Minibinder mutations against a DUF1758 domain-containing protein

The starting design is a 77-residue minibinder that lays its first and third helices against a helical face of the target, a DUF1758 domain-containing protein from Trichonephila clavata. Every structure here is a computed model of the complex, and every outcome is a prediction from such models, not a measurement.

Target sequence: MNAVKQRRTAIRGAFTKSANNLEDLLSSELSDVKFDEIEVTLEQLSVKFKQLKECDDQVHDLLQQEKCSQDIYEKEYLSYEKYEDRFIALKTKVNRITKPLSNEDGSSKNTQFTESVPHLKLPEIELRKFDGNPKE

Starting binder sequence: SNYKARLDRKQDEVMALYTAPLSNADKIRRLRRIIRDLRDIIDEIRASGDTSDYARRMLTDADDSILDAESLIDVLQ

In silico complex, binder last:
């Protein structure tokens, strides 16, 4: 438990710093030079978010083993949800700037993001968690 | 409206405490002060009545720094 939370805490701080930087870039006047910097910063943020999701999955598994109260589960879920919401908002802003609709690739379909979080079904999450089902 | 500089400084203070050569009790005490300062900034922004995108972003930044600080307190206890 504590080792996973320590790693998560460090990644949360790095995520927040990178997210703040990306917001700064998006709030300044856009130029060709800044498009590359924005895309690189989003990729770095995506890596950190994936690491956060892995840590939060491990924390949820451990909380289940300890049979923690519902209030503890809710607190952990709401914290994760804030990081996920911020990532999705930034990714959406970048996509609007860098991908005006030159393709009709509609990769996802839908389900947007909101439920990509494993809501209460920790154990089999990794089996099909993804989301994905987008096909066509 | 110098909120961004104040908030960036508070996030840097949180990040510095990850590796600071301080006891856990001293780190927790400093983190609790940082959280109070962040809540004071949130209250200033809300009391100003500013509903611009900048103000909403500053509230988000402050909330995330509070979450980061609370996460560190949890592992230090």
């Amino acid at each position: 438990m504590n080792a996973v939370k320590q790693r998560r805490t460090a990644i949360r701080g790095a995520f927040t710093k990178s997210a703040n930087n990306l917001e700064d870039l998006l709030s300044s006047e856009l130029s060709d030079v800044k498009f590359d910097e924005i895309e690189v910063t989003l990729e770095q943020l995506s890596v950190k978010f994936k690491q956060l999701k892995e840590c939060d999955d491990q924390v949820h598994d451990l909380l289940q083993q300890e049979k923690c109260s519902q209030d503890i589960y809710e607190k952990e879920y709401l914290s994760y949800e804030k990081y996920e919401d911020r990532f999705i908002a930034l990714k959406t802003k970048v996509n609007r700037i860098t991908k005006p609709l030159s393709n009709e690739d509609g990769s996802s379909k839908n389900t947007q993001f909101t439920e990509s979080v494993p809501h209460l079904k920790l154990p089999e999450i990794e089996l099909r968690k993804f989301d994905g089902n987008p096909k066509e | 409206s110098n909120y961004k500089a104040r908030l960036d400084r508070k996030q840097d203070e949180v990040m510095a405490l990850y590796t600071a050569p301080l006891s856990n009790a001293d780190k927790i005490r400093r983190l609790r002060r940082i959280i109070r300062d962040l809540r004071d900034i949130i209250d200033e922004i809300r009391a100003s009545g500013d509903t611009s995108d900048y103000a909403r972003r500053m509230l988000t930044d402050a909330d995330d720094s509070i979450l980061d600080a609370e996460s560190l307190i949890d592992v230090l206890q």

On binder helix 1, Lys4 and Asp12 form salt bridges with target Asp24 and Lys17, while Gln11, Met15 and Tyr18 cover the target from Thr9 to Thr16. Binder helix 3 runs from Arg57, beside target Glu23, Asp24 and Ser27, to Val75, against target Lys5 and Gln6. Between them, binder Asp61 and Asp64 both pair with target Arg86.

Mutations always refer to the binder. Each mutant is built on and compared with the baseline, the best design up to that point.

1. With p.Leu67Ile, predicted binding is much weaker. Leu67, on helix 3, packs against target Lys82 and Tyr83, but the mutant has no reliable placement on the target. Isoleucine is just as hydrophobic, yet branches closer to the backbone, which may suit this patch or the helix less well.

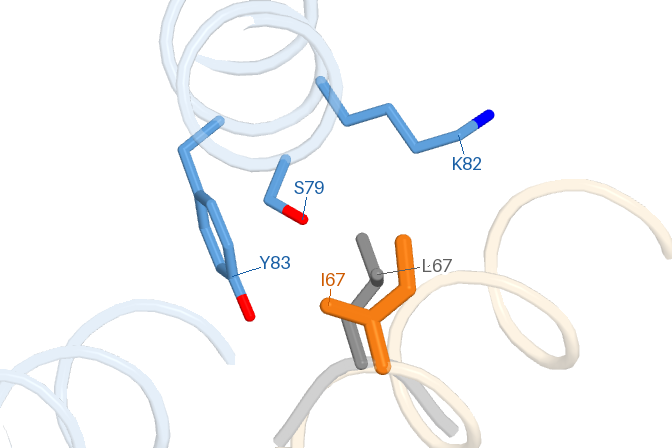
Binder p.Leu67Ile near target Ser79, Lys82 and Tyr83, with the old side chain gray, the new one orange and target residues blue. These views use one predicted model apiece and draw its polar contacts as dashes; the description keeps to bonds found in a majority of the models.

2. The pair p.Met15Lys/p.Val75Ile is strongly disfavored by the calculation. Met15 on helix 1 lies over target Gly13, and Val75 on helix 3 meets target Lys5 and Gln6. The mutant yields no dependable complex. Lysine brings positive charge to an already basic surface and isoleucine adds bulk, but their effects cannot be separated.

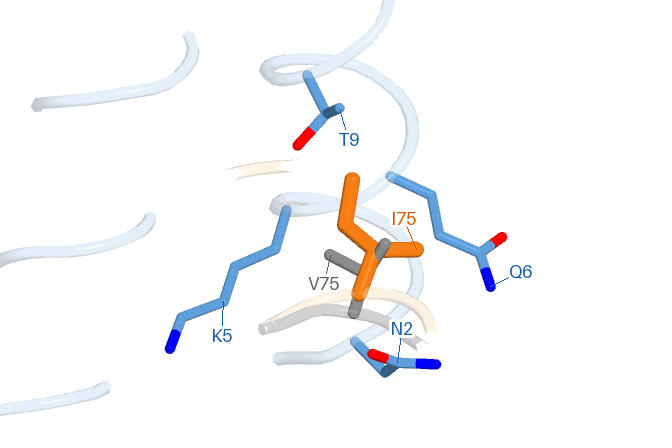
Binder p.Val75Ile, laid onto the earlier design's pose, with target Asn2, Lys5, Gln6 and Thr9.

3. Mutant p.Asp61Glu/p.Asp68Leu outperforms the baseline in silico. Both sites are on helix 3. Glu61 keeps the packing on target Asn20 but loses the salt bridge to Arg86. Leu68 gives up hydrogen bonds to target Thr16 and Tyr83 and rests on Arg12 and Gly13. Binder Gln11 also loses its contacts with target Gly13 and Thr16. Added nonpolar contact may offset these losses, though neither mutation can be credited alone. Both are carried forward.

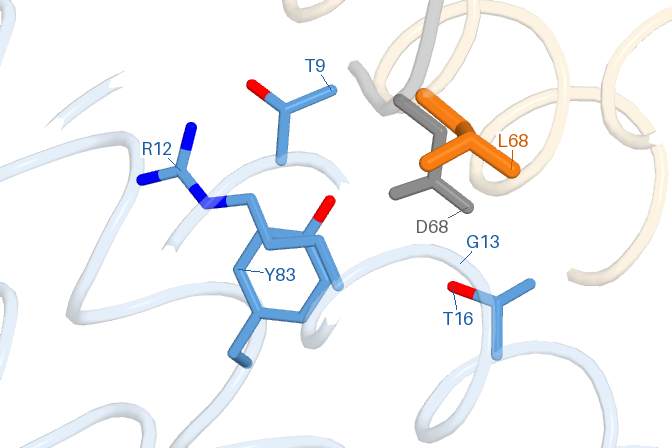
Binder p.Asp68Leu among target Thr9, Arg12, Gly13, Thr16 and Tyr83.

4. Predicted binding is far weaker for p.Arg57Tyr/p.Val75Tyr. At one end of the helix 3 interface, Arg57 packs on target Glu23, pairs with Asp24 and hydrogen-bonds to Ser27. At the other, Val75 sits against target Lys5 and Gln6. No convincing pose remains. Losing a positive charge beside acidic residues could be responsible, as could putting a large ring in valine's place.

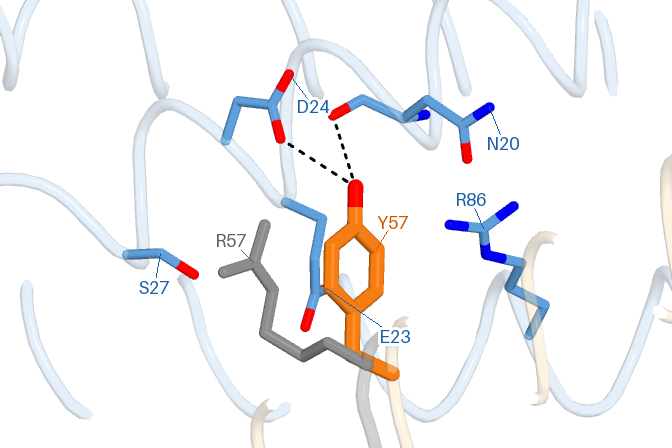
Binder p.Arg57Tyr with target Asn20, Glu23, Asp24, Ser27 and Arg86.

5. The single mutation p.Glu61Tyr underperforms badly in silico. Glu61 packs on target Asn20, whereas the tyrosine mutant cannot be positioned with confidence. A rigid ring may fit this polar site less readily than a flexible chain.

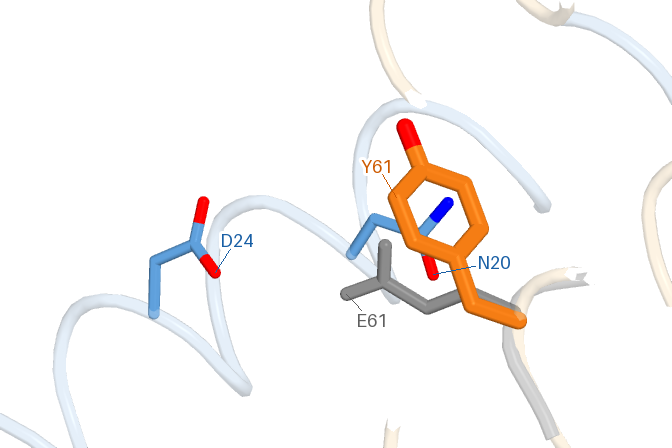
Binder p.Glu61Tyr, laid onto the earlier design's pose, beside target Asn20 and Asp24.

6. The reversion p.Leu68Asp is disfavored by the calculation. In place of leucine's packing on target Arg12 and Gly13, Asp68 forms a salt bridge with Arg12 and a hydrogen bond with Thr9, and the binder adopts a different pose. Its original bonds to target Thr16 and Tyr83 do not return. This comparison suggests that Leu68 contributes to the gain in mutant 3.

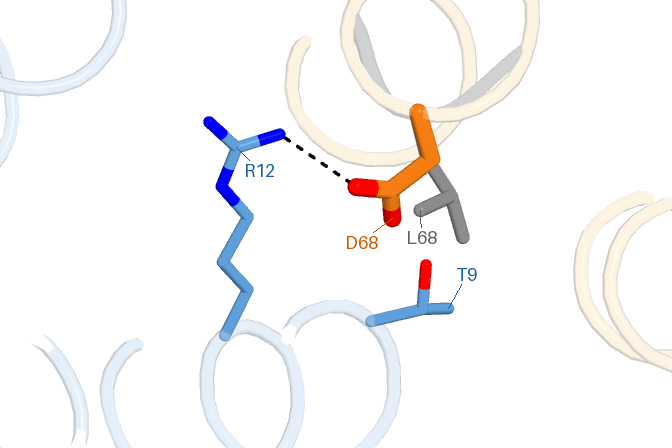
Binder p.Leu68Asp with target Thr9 and Arg12, the old binder laid onto the new pose.

7. With p.Glu61Gly, predicted binding becomes much weaker. The packing on target Asn20 disappears, and Gly61 makes no consistent contact. Glycine removes the side chain and tends to destabilize helices, so both effects may contribute.

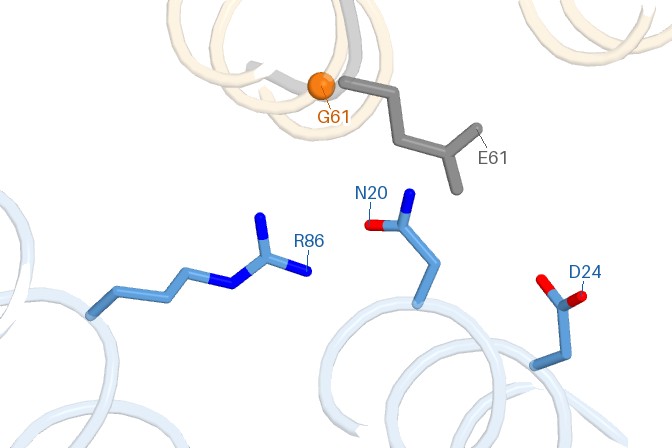
Binder p.Glu61Gly near target Asn20, Asp24 and Arg86.

8. The calculation heavily disfavors p.Leu72Arg. Leu72 on helix 3 packs against target Thr9, and with arginine the model finds no trustworthy arrangement. A long, charged side chain is probably a poor substitute at a nonpolar contact so near target Lys5 and Arg12.

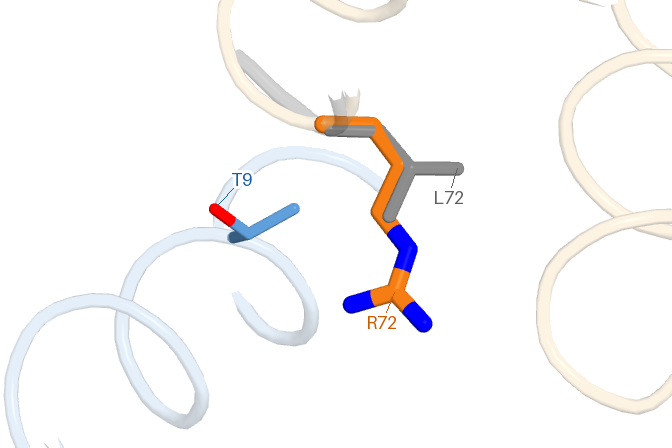
Binder p.Leu72Arg, laid onto the earlier design's pose, next to target Thr9.

9. Mutant p.Glu61Asp/p.Leu68Phe underperforms by a wide margin in silico. The baseline packs these positions on target Asn20 and on Arg12 and Gly13, respectively, while the mutant's placement is uncertain. It differs from the starting design only by Phe68, which suggests that the ring is too bulky here, although a cost from shortening Glu61 cannot be excluded.

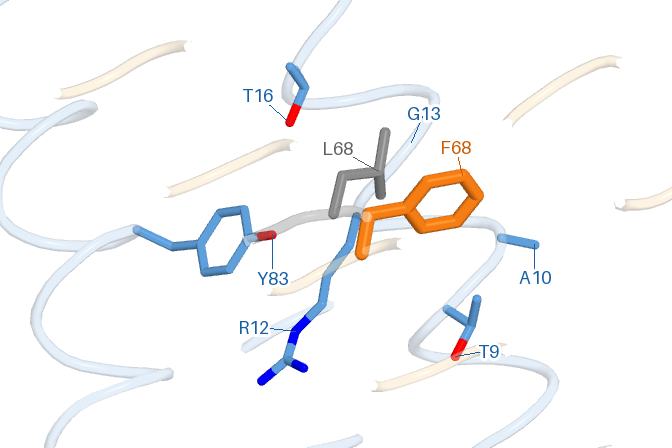
Binder p.Leu68Phe amid target Thr9, Ala10, Arg12, Gly13, Thr16 and Tyr83.

10. Predicted binding is much stronger with p.Asp64Ser. In the middle of helix 3, a salt bridge to target Arg86 becomes a hydrogen bond to the same residue. Binder Val75 gains packing on target Thr9, while Tyr18 leaves target Ala10 and Arg57 loses its salt bridge to target Asp24. A small, neutral hydroxyl may satisfy Arg86 at less cost than a carboxylate that must shed water. Ser64 joins the baseline.

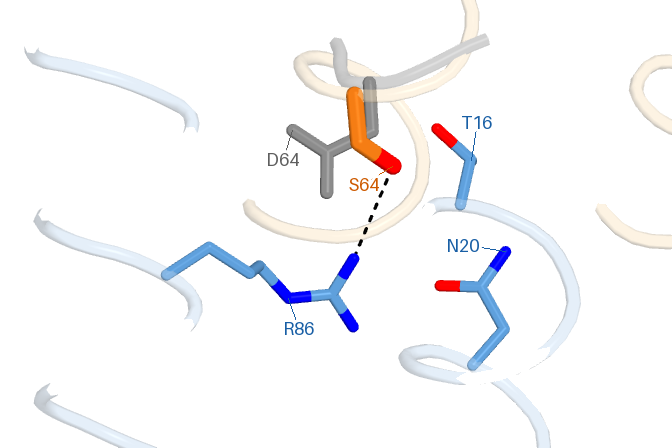
Binder p.Asp64Ser with target Thr16, Asn20 and Arg86.

11. On the Ser64 baseline, p.Glu61Tyr is disfavored by the calculation. Tyr61 packs on target Asn20 as glutamate does, and removes a negative charge from beside target Asp24. These contacts do not explain the decline, but tyrosine fares worse in both backgrounds.

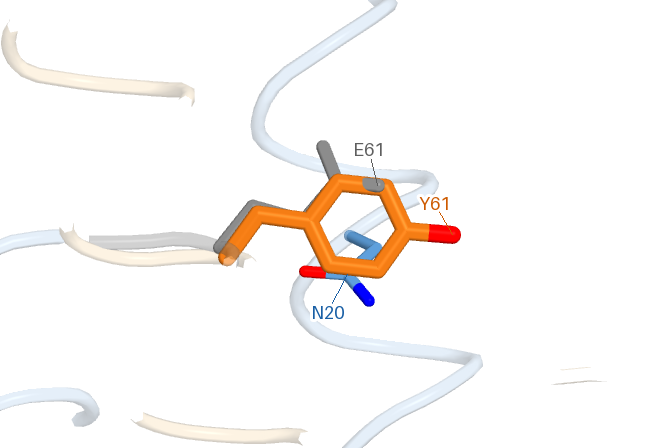
Binder p.Glu61Tyr against target Asn20.

12. Introducing p.Leu67Pro makes predicted binding far weaker. Pro67 keeps the contact with target Lys82 but loses Tyr83. Helix 1 contacts also shift, with Asp12 gaining a salt bridge to target Lys17. Proline lacks leucine's reach and cannot donate a backbone hydrogen bond, so it probably disturbs helix 3 as well as the packing.

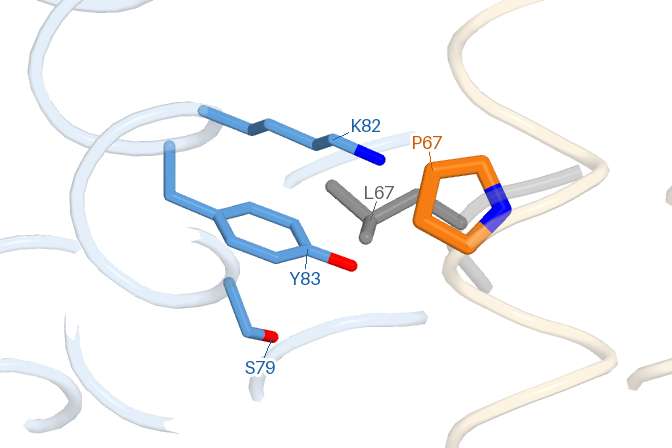
Binder p.Leu67Pro near target Ser79, Lys82 and Tyr83.

13. Mutant p.Lys4Arg sharply underperforms the baseline in silico. Both side chains form a salt bridge from the start of helix 1 to target Asp24, so the local contact does not account for the result. Farther away, binder Leu68 loses target Thr16 and Val75 loses target Thr9, while Tyr18 regains target Ala10. The larger charged group may change how the whole binder sits.

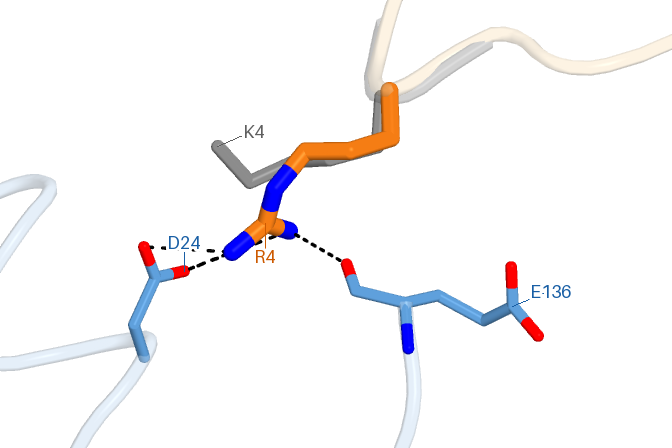
Binder p.Lys4Arg with target Asp24 and Glu136, the old binder laid onto the new pose.

14. With p.Met15His, predicted binding is essentially unchanged. Histidine covers target Gly13 just as methionine does. Glycine leaves an open patch that apparently accepts either shape. The baseline keeps Met15.

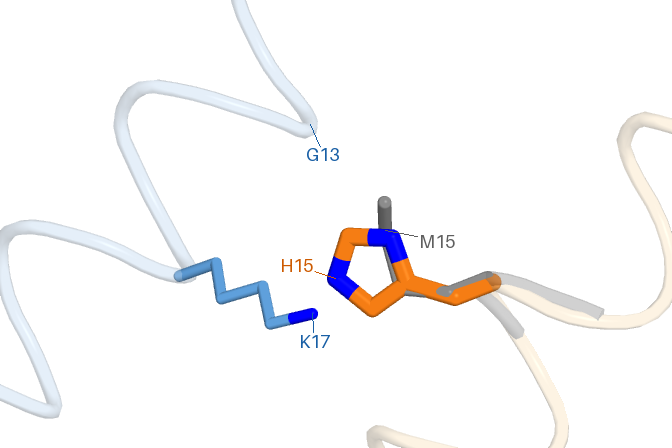
Binder p.Met15His beside target Gly13 and Lys17.

15. The combination p.Lys4Ala/p.Leu67Ile is strongly disfavored by the calculation. Ala4 loses the salt bridge to target Asp24, while Ile67 still packs on target Lys82 and Tyr83. Binder Asp63 gains a salt bridge to target Lys82, but Ser64 loses its bond to target Arg86. Either mutation could be responsible, and Ile67 alone is already costly in mutant 1.

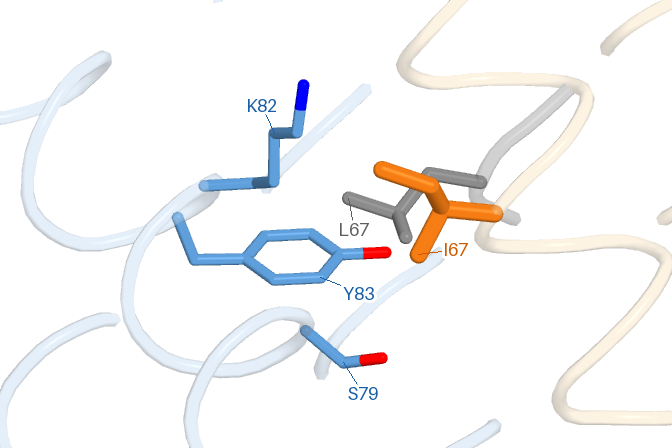
Binder p.Leu67Ile with target Ser79, Lys82 and Tyr83.

16. On the Ser64 baseline, p.Leu68Asp gives stronger predicted binding. Leucine's packing on target Arg12, Gly13 and Thr16 gives way to hydrogen bonds with Thr16 and Tyr83, with packing on Thr16 retained. On helix 1, Gln11 moves from target Asn20 to Thr16, and Asp12 pairs with target Lys17. This design differs from mutant 6 only at position 64, one helical turn away. Removing that neighboring negative charge may make Asp68 easier to accommodate between the two target hydroxyls. Asp68 is carried forward.

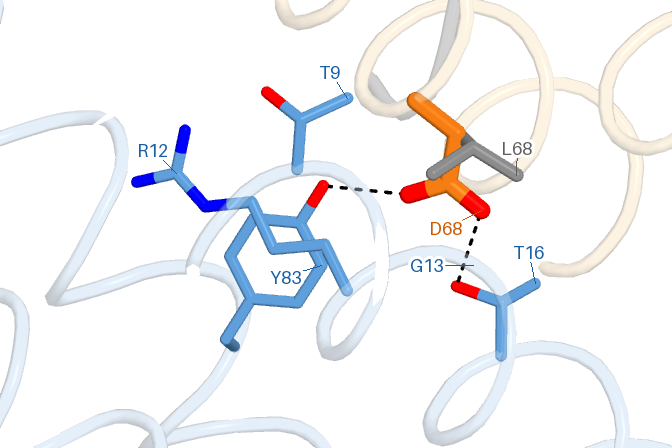
Binder p.Leu68Asp among target Thr9, Arg12, Gly13, Thr16 and Tyr83.

17. The calculation neither favors nor disfavors p.Glu61Arg. Arg61 retains the packing on target Asn20, adds a hydrogen bond to its backbone, and forms salt bridges with target Glu23 and Asp24. It also approaches target Arg86, so it exchanges glutamate's repulsion from Asp24 for another. With both charges nearby, the gains and costs may cancel. Glu61 stays.

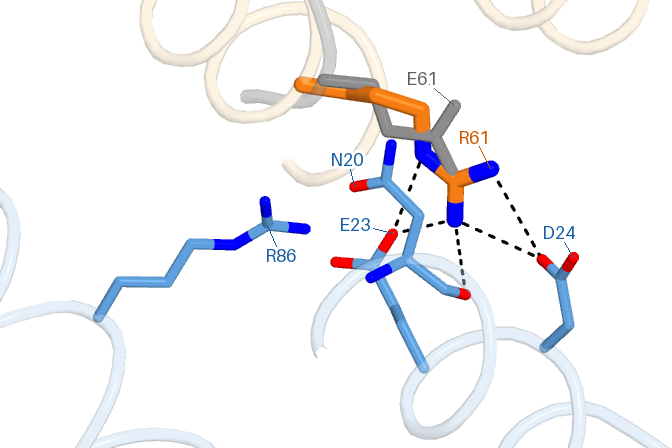
Binder p.Glu61Arg with target Asn20, Glu23, Asp24 and Arg86.

18. Mutant p.Tyr18Asp/p.Thr60Ser performs about as well as the baseline in silico. Tyr18 on helix 1 hydrogen-bonds to the backbone of target Thr9 and packs on Thr9, Ala10 and Gly13, whereas Asp18 only grazes Ala10. On helix 3, Thr60 packs on target Arg86, which Ser60 scarcely reaches. These contacts seem dispensable, unless the two mutations compensate for each other. Neither is kept.

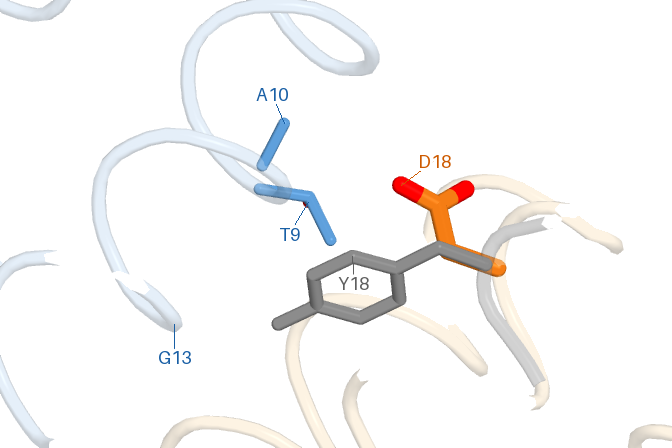
Binder p.Tyr18Asp near target Thr9, Ala10 and Gly13.

The best design overall is mutant 16, which differs from the start by p.Asp61Glu/p.Asp64Ser. Its predicted binding is much stronger than that of the starting design, and its interface is modeled with confidence.

Final binder sequence: SNYKARLDRKQDEVMALYTAPLSNADKIRRLRRIIRDLRDIIDEIRASGDTSDYARRMLTEADSSILDAESLIDVLQ

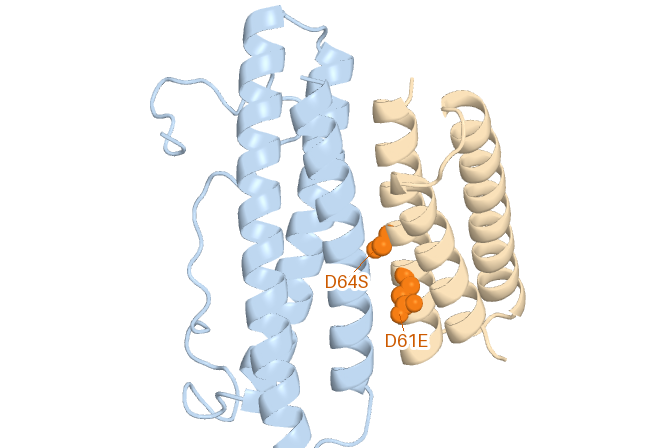
The whole final complex, with the target pale blue, the binder pale orange and the side chains that differ from the start as orange spheres.

Against this target, the predictions favor an interface centered on binder helix 3. Position 64 does best with a small, neutral hydrogen-bonding side chain facing target Arg86. With that serine present, Asp68 is preferred for its bonds to target Thr16 and Tyr83, while leucine does better alongside Asp64 and Glu61. Leucine is favored at 67, against target Lys82 and Tyr83, and at 72, against target Thr9. Position 61 suits a long, flexible side chain of either charge over target Asn20. On helix 1, lysine is preferred at 4, opposite target Asp24, while positions 15 and 18 appear more tolerant.

Binder Arg57 and Val75 are worth keeping, though they are only changed in double mutants. Binder Ser71, which hydrogen-bonds to target Thr9 and Arg12, and Asp74, which pairs with target Lys5, contribute contacts but are untested. The predictions argue against isoleucine or proline at 67, glycine or tyrosine at 61, arginine at 4 or 72, and probably phenylalanine at 68. They do not reliably reward extra salt bridges, and they favor judging each side chain together with its neighbors on the helix.